The target was an ADF-H domain-containing protein from Dikarya.

Target sequence: MSGLDAPEVAAAYDAVRSDKDETNWLLISYASAVGNKLSLTKTGTGGLSELVKELDDGQVQYGYVRVEYANDKESTRVKFVLVVWIGESTKVMRKARVSIESGDVKRQLAHHSIAVTTGDRGELDERDIVTRLRKAGGADYNGGRG

Starting minibinder sequence: NYLEEIYRFALRRFGMSREQALRFFRREFRELKRHIRQEYSSPEASEEERRIYARIFREFEREFREFLREVRNQ

Modelled complex:
């Protein structure tokens, strides 16, 4: 029983995806040190950098965040990023099960442009994430900086 | 060792014999190792993902070997 079918998870997911809701990230964490039950532990409105501050070096956590960036001079894009956070100090059995248990999270939060698996906050710098989002959509060739 | 704590919990909580618990944990750990190996060998994995899962695999194998050694010496 993963806990991902809880109504608050679906409600938070819908909120992050809505253009009309200020909520732009959610964080899913394991409910206890033992077992595989997941629960929604936090949401916020401060974007990727705020989500990153909530990540814990001792836990595996799953973040889902709305990222908005300029496409061209006159347009913006909205993309969604799934973060699979594997804190360096996490117990080995928890880390070892991420490949299995993250699949359920990816299916529950299915609408995302990229999924980033990391234990390094530096990998979650917004400029780098936007670069990856542009490449996923083909936008890097239209970047016009050169 | 975290794995030894889980093993002792299984013996007490579920009434498993030592042999039953060892067979169960060896099977579960073998399957889990196979799954991790598939992840870091996947052509779809990023270089960061490959490094993370490879590190996890080595850490898991080390702890599992230590677990087995300690159980055998009982």
């Amino acid at each position: 029983m993963s806990g991902l079918d809880a109504p608050e998870v679906a409600a938070a997911y819908d909120a992050v995806r809505s253009d009309k809701d200020e909520t732009n990230w959610l964080l899913i964490s394991y409910a206890s040190a033992v077992g595989n039950k997941l629960s929604l532990t936090k949401t916020g409105t401060g974007g990727l950098s705020e989500l990153v501050k909530e990540l814990d070096d001792g836990q595996v956590q799953y973040g889902y965040v709305r990222v908005e960036y300029a496409n061209d001079k006159e347009s913006t894009r909205v993309k969604f990023v799934l973060v699979v956070w594997i804190g360096e100090s996490t117990k080995v059995m928890r880390k070892a099960r991420v490949s299995i248990e993250s699949g359920d999270v990816k299916r529950q939060l299915a609408h995302h442009s990229i999924a980033v698996t990391t234990g390094d906050r530096g990998e979650l710098d917004e400029r780098d994430i936007v670069t990856r989002l542009r490449k996923a959509g083909g936008a890097d060739y239209n970047g016009g900086r050169g | 060792n975290y794995l030894e704590e889980i093993y002792r919990f299984a013996l007490r909580r579920f009434g498993m014999s030592r042999e039953q618990a060892l067979r169960f944990f060896r099977r579960e750990f073998r399957e889990l190792k196979r799954h991790i190996r598939q992840e870091y060998s996947s052509p779809e994995a990023s270089e960061e993902e490959r490094r993370i899962y490879a590190r996890i695999f080595r850490e898991f194998e080390r702890e599992f070997r230590e677990f087995l050694r300690e159980v055998r010496n009982q």

All structures and outcomes described here were predicted computationally, and none was measured.

## Step 1: Ile36Val

Ile36, in the binder's second helix, rested against target Ala96. The Ile36Val change decreased predicted affinity and was not kept. The variant could not be placed reliably on the target. With the surrounding side chains unchanged, removing a methyl group may have loosened the fit around the small alanine.

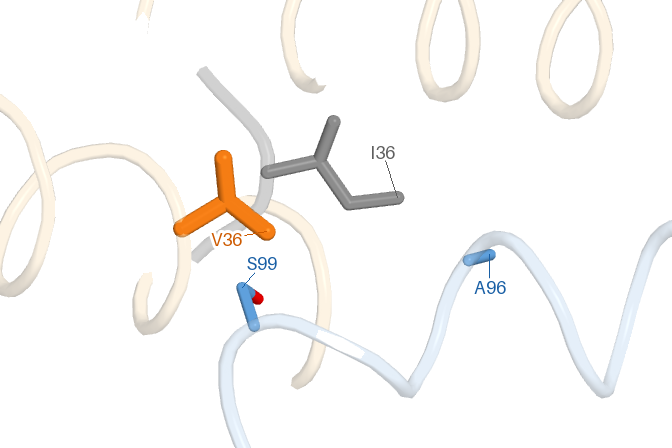
Ile36Val near target Ala96 and Ser99, with the old side chain in gray, the new one in orange and target residues in blue. Here and below, any dashes link polar atoms that lie close in one sampled model; the text follows the consensus of the predictions, so the two can differ.

## Step 2: Leu3Phe/Ile36Val

Binder Leu3, in helix 1, touched target Met93, while Ile36 met target Ala96. Relative to the parent sequence, Leu3Phe/Ile36Val was predicted to bind far worse and was discarded. No dependable binding geometry emerged. The loss exceeded that of Ile36Val alone, suggesting that an already weakened interface accommodated the bulkier ring poorly.

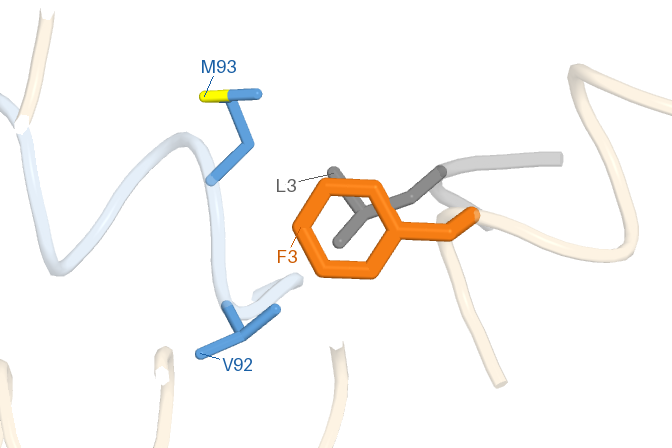
Leu3Phe beside target Val92 and Met93.

## Step 3: Leu32Gln/Glu39Asn

In binder helix 2, Leu32 lay across target Met93, Ala96 and Arg97, and Glu39 touched target Ser99. When Leu32Gln/Glu39Asn was introduced, predicted binding declined, so the parent sequence stood. The new contacts were uncertain. Burying a polar amide in place of leucine was a plausible cost, although neither substitution was tested alone.

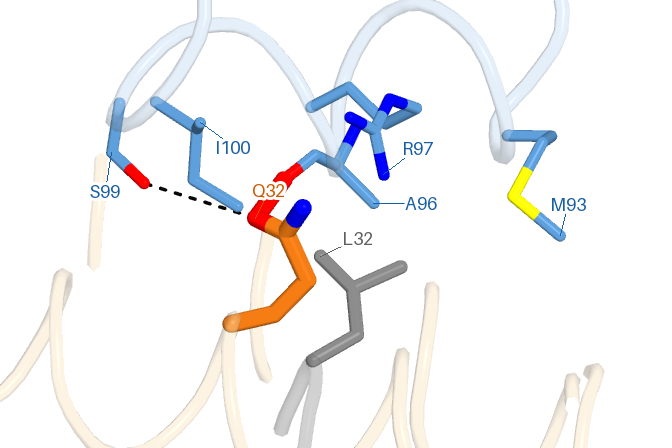
Leu32Gln with target Met93, Ala96, Arg97, Ser99 and Ile100.

## Step 4: Glu48Asp/Ile56Leu

In binder helix 3, Glu48 hydrogen-bonded to target Thr118 and lay against the like-charged target Glu123, while Ile56 contacted target Ile86 and Lys95. Glu48Asp/Ile56Leu made modelled binding much weaker and was dropped. The complex was poorly defined. Both substitutions preserved chemical character, so the shorter reach of aspartate or the different branching of leucine may have mattered.

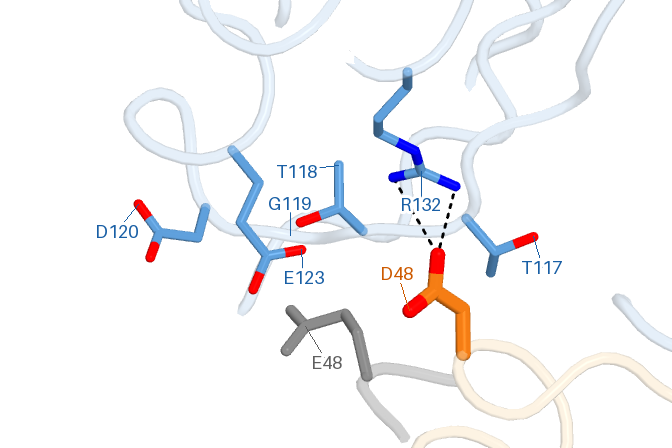
Glu48Asp with target Thr117, Thr118, Gly119, Asp120, Glu123 and Arg132.

## Step 5: Leu3Phe

Binder Leu3, which touched target Met93, was next replaced on its own. Following Leu3Phe, the target was expected to be bound about as well as by the parent sequence, which was retained. Phe3 kept the Met93 contact, and binder Phe60 gained one with the same residue. Either hydrophobic side chain apparently sufficed while Ile36 was present.

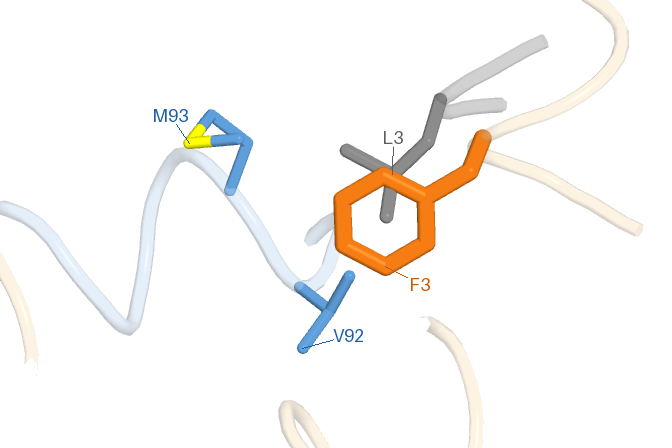
Leu3Phe alongside target Val92 and Met93.

## Step 6: Glu49Pro/Glu63Gly

Binder Glu49 touched and hydrogen-bonded to target Thr117, and Glu63, farther along helix 3, contacted target Val92. The Glu49Pro/Glu63Gly variant was predicted to bind far more weakly than the parent sequence and was set aside. Its position on the target was unresolved. Proline and glycine can both destabilize helices, which may have compounded the loss of two contacting side chains.

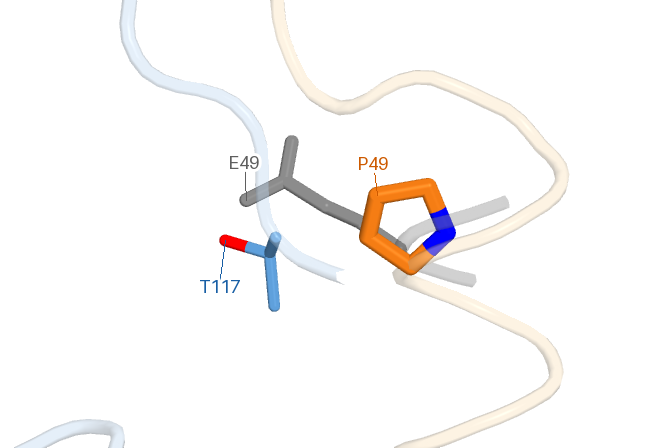
Glu49Pro near target Thr117, with the variant superimposed on the parent's pose.

## Step 7: Glu63Lys

This substitution reversed the charge of binder Glu63, which lay against target Val92. The change greatly decreased computed affinity and was rejected. No trustworthy contacts could be assigned. The target presents Lys91 and Lys95 around Val92, so an added positive charge may have been repelled.

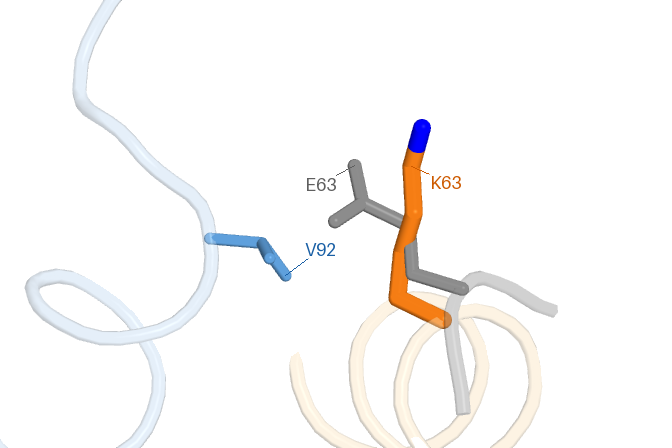
Glu63Lys next to target Val92.

## Step 8: Ile36Val/Phe60Leu

Binder Ile36 and Phe60 converged on target Ala96 from helices 2 and 3, and Phe60 also touched target Val92. Compared with the parent sequence, Ile36Val/Phe60Leu was predicted to bind better and became the new parent. Both smaller residues preserved these contacts. Because Val36 alone had been unfavorable, the gain depended on Leu60, either by itself or in combination, perhaps by letting the helices settle more snugly against the target.

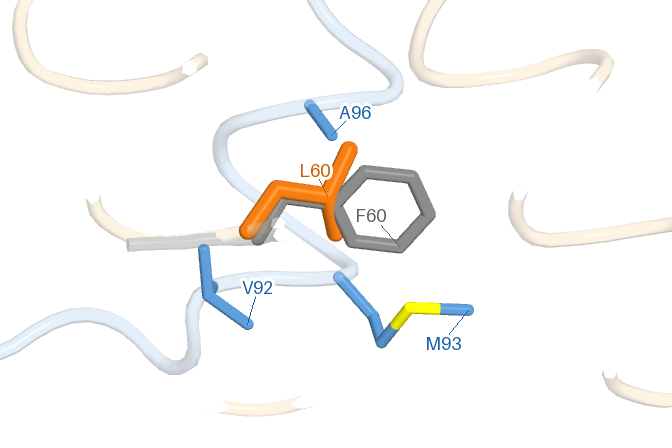
Phe60Leu with target Val92, Met93 and Ala96.

## Step 9: Tyr53Trp

Tyr53, in binder helix 3, contacted target Ser99. When Tyr53Trp was introduced into the parent sequence, predicted binding improved, and the substitution was carried forward.

Trp53 reached target Ile86 and Val98 as well as Ser99, suggesting that the larger indole covered a hydrophobic patch that tyrosine had missed. Elsewhere, binder Tyr2 met target Val34, and binder Glu49 hydrogen-bonded to the backbone of target Thr117. Binder Glu48 lost its bond to target Thr118, and binder Ile52 its contact with Thr117.

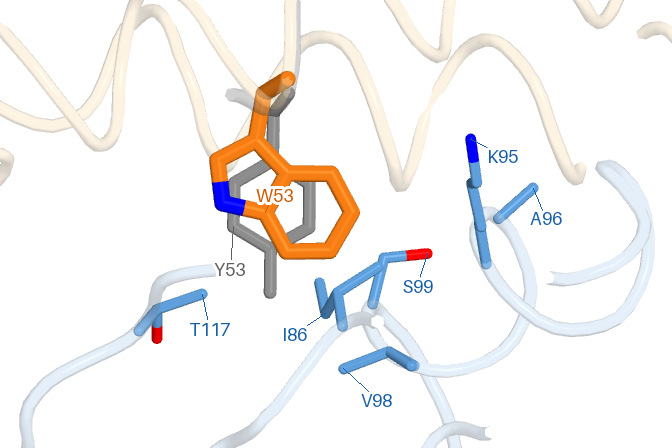
Tyr53Trp among target Ile86, Lys95, Ala96, Val98, Ser99 and Thr117.

## Step 10: Leu32Gln/Glu39Leu/Glu59Phe

Binder Leu32 covered target Met93, Ala96 and Arg97, and Glu39 met target Ser99. Binder Glu59, in helix 3, touched target Val92 and formed a salt bridge with target Lys95. Leu32Gln/Glu39Leu/Glu59Phe made predicted binding far weaker and was not adopted. No reliable complex was obtained. The combination removed both a central hydrophobic side chain and a charge partner for Lys95, either of which could have contributed.

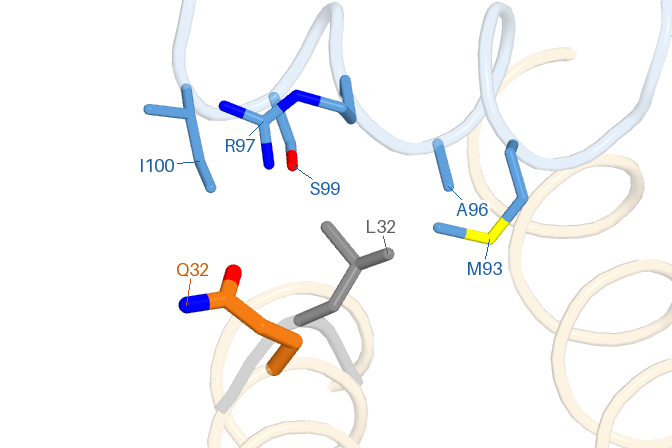
Leu32Gln, overlaid on the parent's pose, with target Met93, Ala96, Arg97, Ser99 and Ile100.

## Step 11: Glu48Met/Glu49Gly

Binder Glu48 sat against the like-charged target Glu123, and Glu49 touched target Thr117 and bonded to its backbone. Following Glu48Met/Glu49Gly, the target was expected to be bound less well, and the parent sequence was kept. Met48 still touched Glu123, but Gly49 made no lasting contact. Lost packing and a more flexible helix probably outweighed any relief of repulsion.

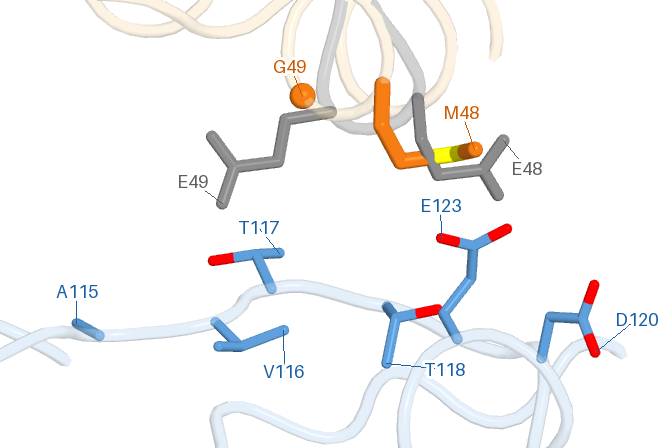
Glu48Met/Glu49Gly with target Ala115, Val116, Thr117, Thr118, Asp120 and Glu123.

## Step 12: Glu39Lys/Ile52Leu/Leu60His

Binder Glu39, Ile52 and Leu60 contacted target Ser99, Thr118 and Ala96, respectively. The triple variant was predicted to bind much more weakly than the parent sequence and was discarded.

Those contacts persisted, but Lys39 approached target Lys106, Leu52 added target Thr117, and His60 also lay on target Val92. Binder Leu32 exchanged target Met93 for Ile100, and binder Glu49 lost its backbone bond to Thr117. Repulsion between the lysines and a polar histidine on a nonpolar surface were the likeliest liabilities.

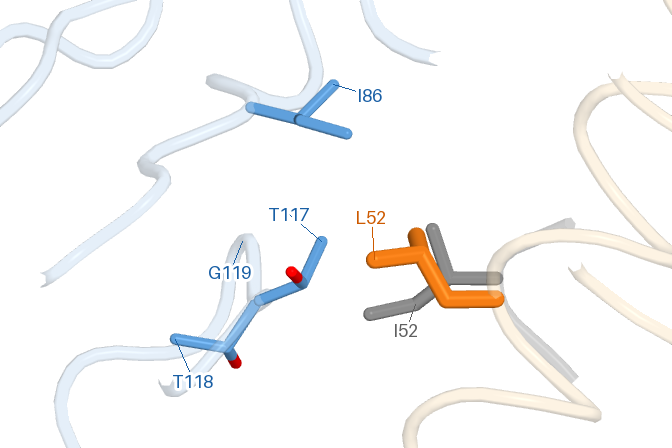
Ile52Leu with target Ile86, Thr117, Thr118 and Gly119.

## Step 13: Val36Thr/Glu63Trp

Binder Val36 rested on target Ala96, and Glu63 on target Val92. The Val36Thr/Glu63Trp change sharply decreased predicted affinity and was not kept. Trp63 maintained the Val92 contact, whereas Thr36 only grazed target Ala96 and Ser99. A hydroxyl in place of a methyl group may have suited this hydrophobic site poorly, though its effect was not isolated.

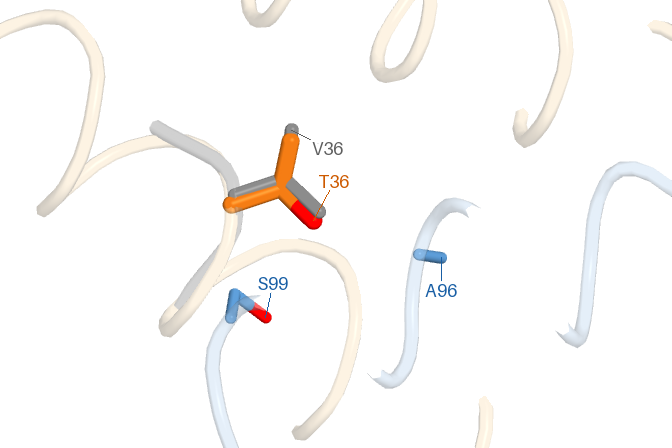
Val36Thr beside target Ala96 and Ser99.

## Step 14: His35Asn/Glu48Lys/Glu63Trp

Binder His35, in helix 2, touched target Ile100, while Glu48 and Glu63 met target Glu123 and Val92, respectively. Against the parent sequence, the variant was computed to be roughly equivalent and was not carried forward.

Asn35 stayed on Ile100, Lys48 formed a salt bridge with Glu123, and Trp63 spanned target Val92 and Met93. Binder Tyr2 left target Val34 to touch and hydrogen-bond to target Arg97. The contacts did not explain why these additions brought no net gain.

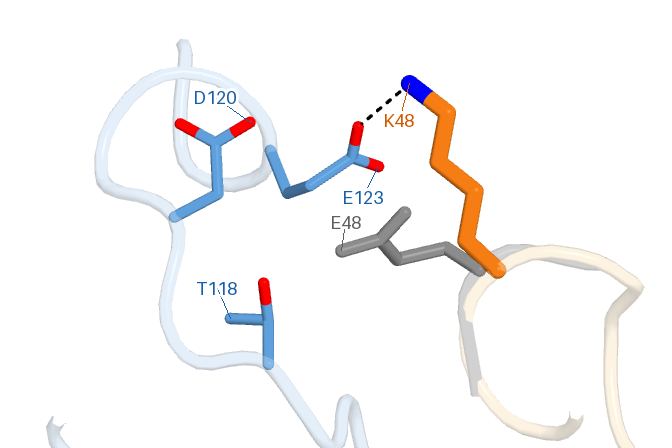
Glu48Lys with target Thr118, Asp120 and Glu123.

## Step 15: Leu3Val/Glu49Ser/Glu63Trp

Binder Leu3 touched target Met93, Glu49 bonded to the backbone of target Thr117, and Glu63 met target Val92. When Leu3Val/Glu49Ser/Glu63Trp was introduced, predicted binding held about steady, leaving the parent sequence in place.

Val3 had no persistent contact, Ser49 only brushed Thr117, and binder Tyr2 lost target Val34. Trp63 again covered Val92 and Met93, possibly compensating. Its presence in two neutral variants pointed toward Thr36 as the main liability in step 13.

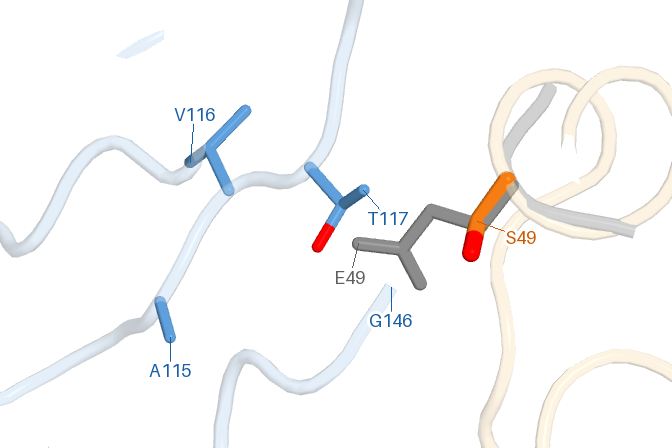
Glu49Ser with target Ala115, Val116, Thr117 and Gly146.

## Step 16: Glu4Met/Glu31Leu

Neither Glu4 in binder helix 1 nor Glu31 in helix 2 consistently touched the target. Glu4Met/Glu31Leu made modelled binding stronger, and both substitutions entered the parent sequence.

Leu31 now lay against target Ile100, while Met4 still lacked a stable partner. Binder Tyr2 traded target Val34 for a contact with target Lys91 and a hydrogen bond to the backbone of target Met93. Binder Glu49 lost its bond to the backbone of target Thr117. Wider hydrophobic coverage of Ile100 plausibly helped, although an indirect contribution from Met4 could not be excluded.

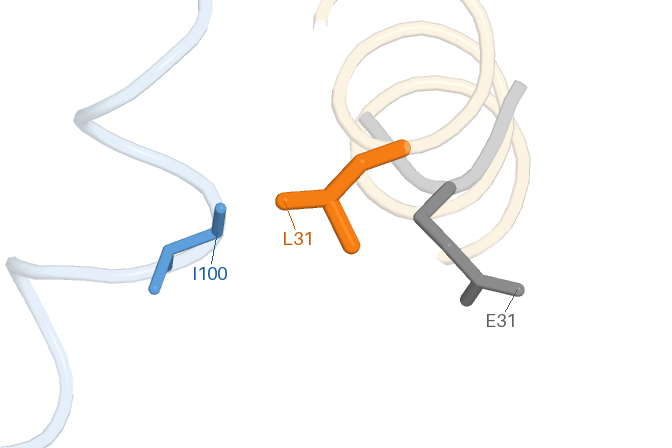
Glu31Leu next to target Ile100.

## Step 17: Ser42Asn/Glu48Ser/Ile52Leu

Binder Ser42, in a loop, had no regular target contact, Glu48 lay near the like-charged target Glu123, and Ile52 touched target Thr118. Following Ser42Asn/Glu48Ser/Ile52Leu, the target was expected to be bound better, and the variant became the parent sequence.

Ser48 hydrogen-bonded to Glu123, Leu52 covered target Thr117 and Thr118, and binder Tyr2 gained target Val92. Asn42 remained unengaged. Replacing repulsion with a hydrogen bond and broadening the packing on the target strand may both have helped.

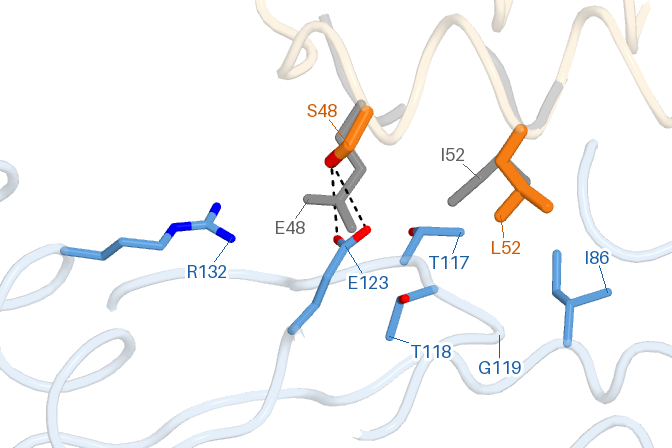
Glu48Ser/Ile52Leu with target Ile86, Thr117, Thr118, Gly119, Glu123 and Arg132.

## Step 18: Tyr2Thr/Trp53Tyr/Phe57Leu

Binder Tyr2 lay along target Lys91, Val92 and Met93, bonding to the Met93 backbone. In binder helix 3, Trp53 contacted target Ile86, Val98, Ser99 and Thr117, while Phe57 had no sustained target contact. The triple variant was predicted to bind more weakly than the parent sequence and was dropped.

Thr2 made only a hydrogen bond to Lys91, Tyr53 scarcely reached Thr117, and Leu57 gained no partner. Binder Glu28 lost a salt bridge with target Arg97, and binder Leu31 left target Ile100. Shrinking two aromatic side chains at the interface probably sacrificed useful packing.

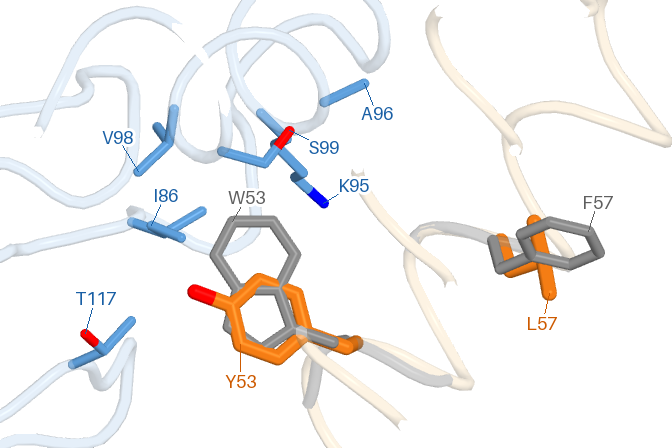
Trp53Tyr/Phe57Leu with target Ile86, Lys95, Ala96, Val98, Ser99 and Thr117.

## Step 19: Leu31Ile/Leu32Phe/Glu59Gln

Binder Leu31 touched target Ile100, and Leu32 covered target Met93, Ala96 and Arg97. Binder Glu59 met target Val92 and formed a salt bridge with target Lys95. The Leu31Ile/Leu32Phe/Glu59Gln change decreased predicted affinity and was not retained.

Ile31 lost Ile100, which Phe32 added to its contacts, and Gln59 kept Val92 but reduced the salt bridge to a hydrogen bond. Binder Tyr2 lost Val92 and its bond to the Met93 backbone, and binder Glu28 its bridge to Arg97. Weaker charge pairing, perhaps with displacement by the larger ring, could account for the decline.

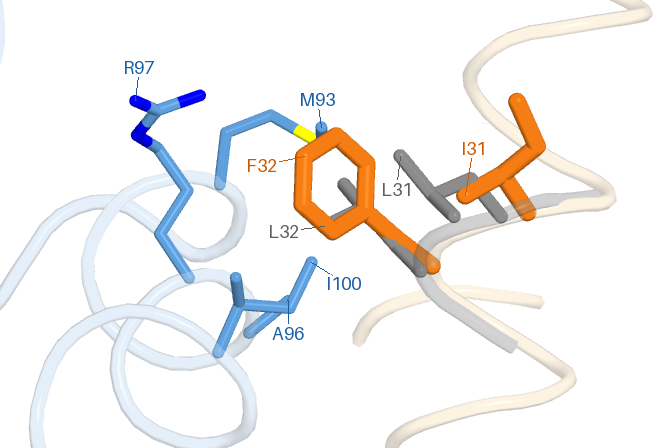
Leu31Ile/Leu32Phe with target Met93, Ala96, Arg97 and Ile100.

## Final design and target preferences

The best design arose in step 17 and was predicted to bind far better than the starting sequence. It carried Glu4Met/Glu31Leu/Ile36Val/Ser42Asn/Glu48Ser/Ile52Leu/Tyr53Trp/Phe60Leu.

Final sequence: NYLMEIYRFALRRFGMSREQALRFFRREFRLLKRHVRQEYSNPEASESERRLWARIFRELEREFREFLREVRNQ

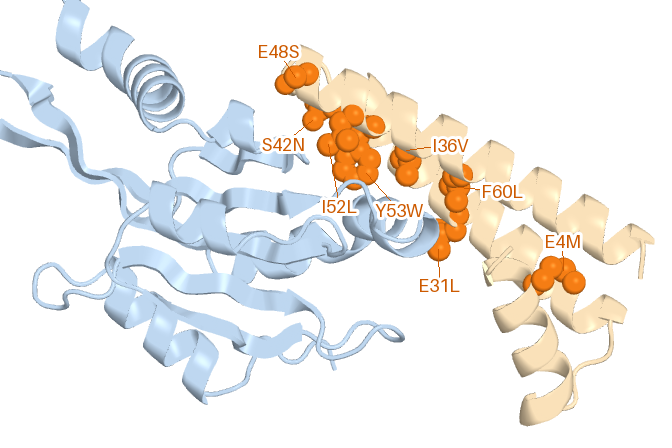
The final complex, with the target in pale blue, the binder in pale orange and side chains that differ from the start as orange spheres.

The predictions favored aliphatic binder residues along the target helix bearing Val92, Met93, Ala96 and Ile100: leucines at 31 and 32, and Val36 paired with Leu60. The clearest single gain was binder Trp53, reaching target Ile86 and Val98. Around this core, the favored design placed Tyr2 against target Lys91 to Met93, Leu52 on target Thr117 and Thr118, and a small, neutral hydrogen-bond donor at 48 beside target Glu123. Acidic binder residues at 28 and 59 complemented target Arg97 and Lys95.

The predictions disfavored lysine at binder position 63, and Val36 while Phe60 remained. On the less direct evidence of combined substitutions, they also argued against polar residues at 32, 36 or 60, lysine at 39, glycine or proline in helix 3, smaller side chains at 2 and 53, and loss of the negative charge at 59.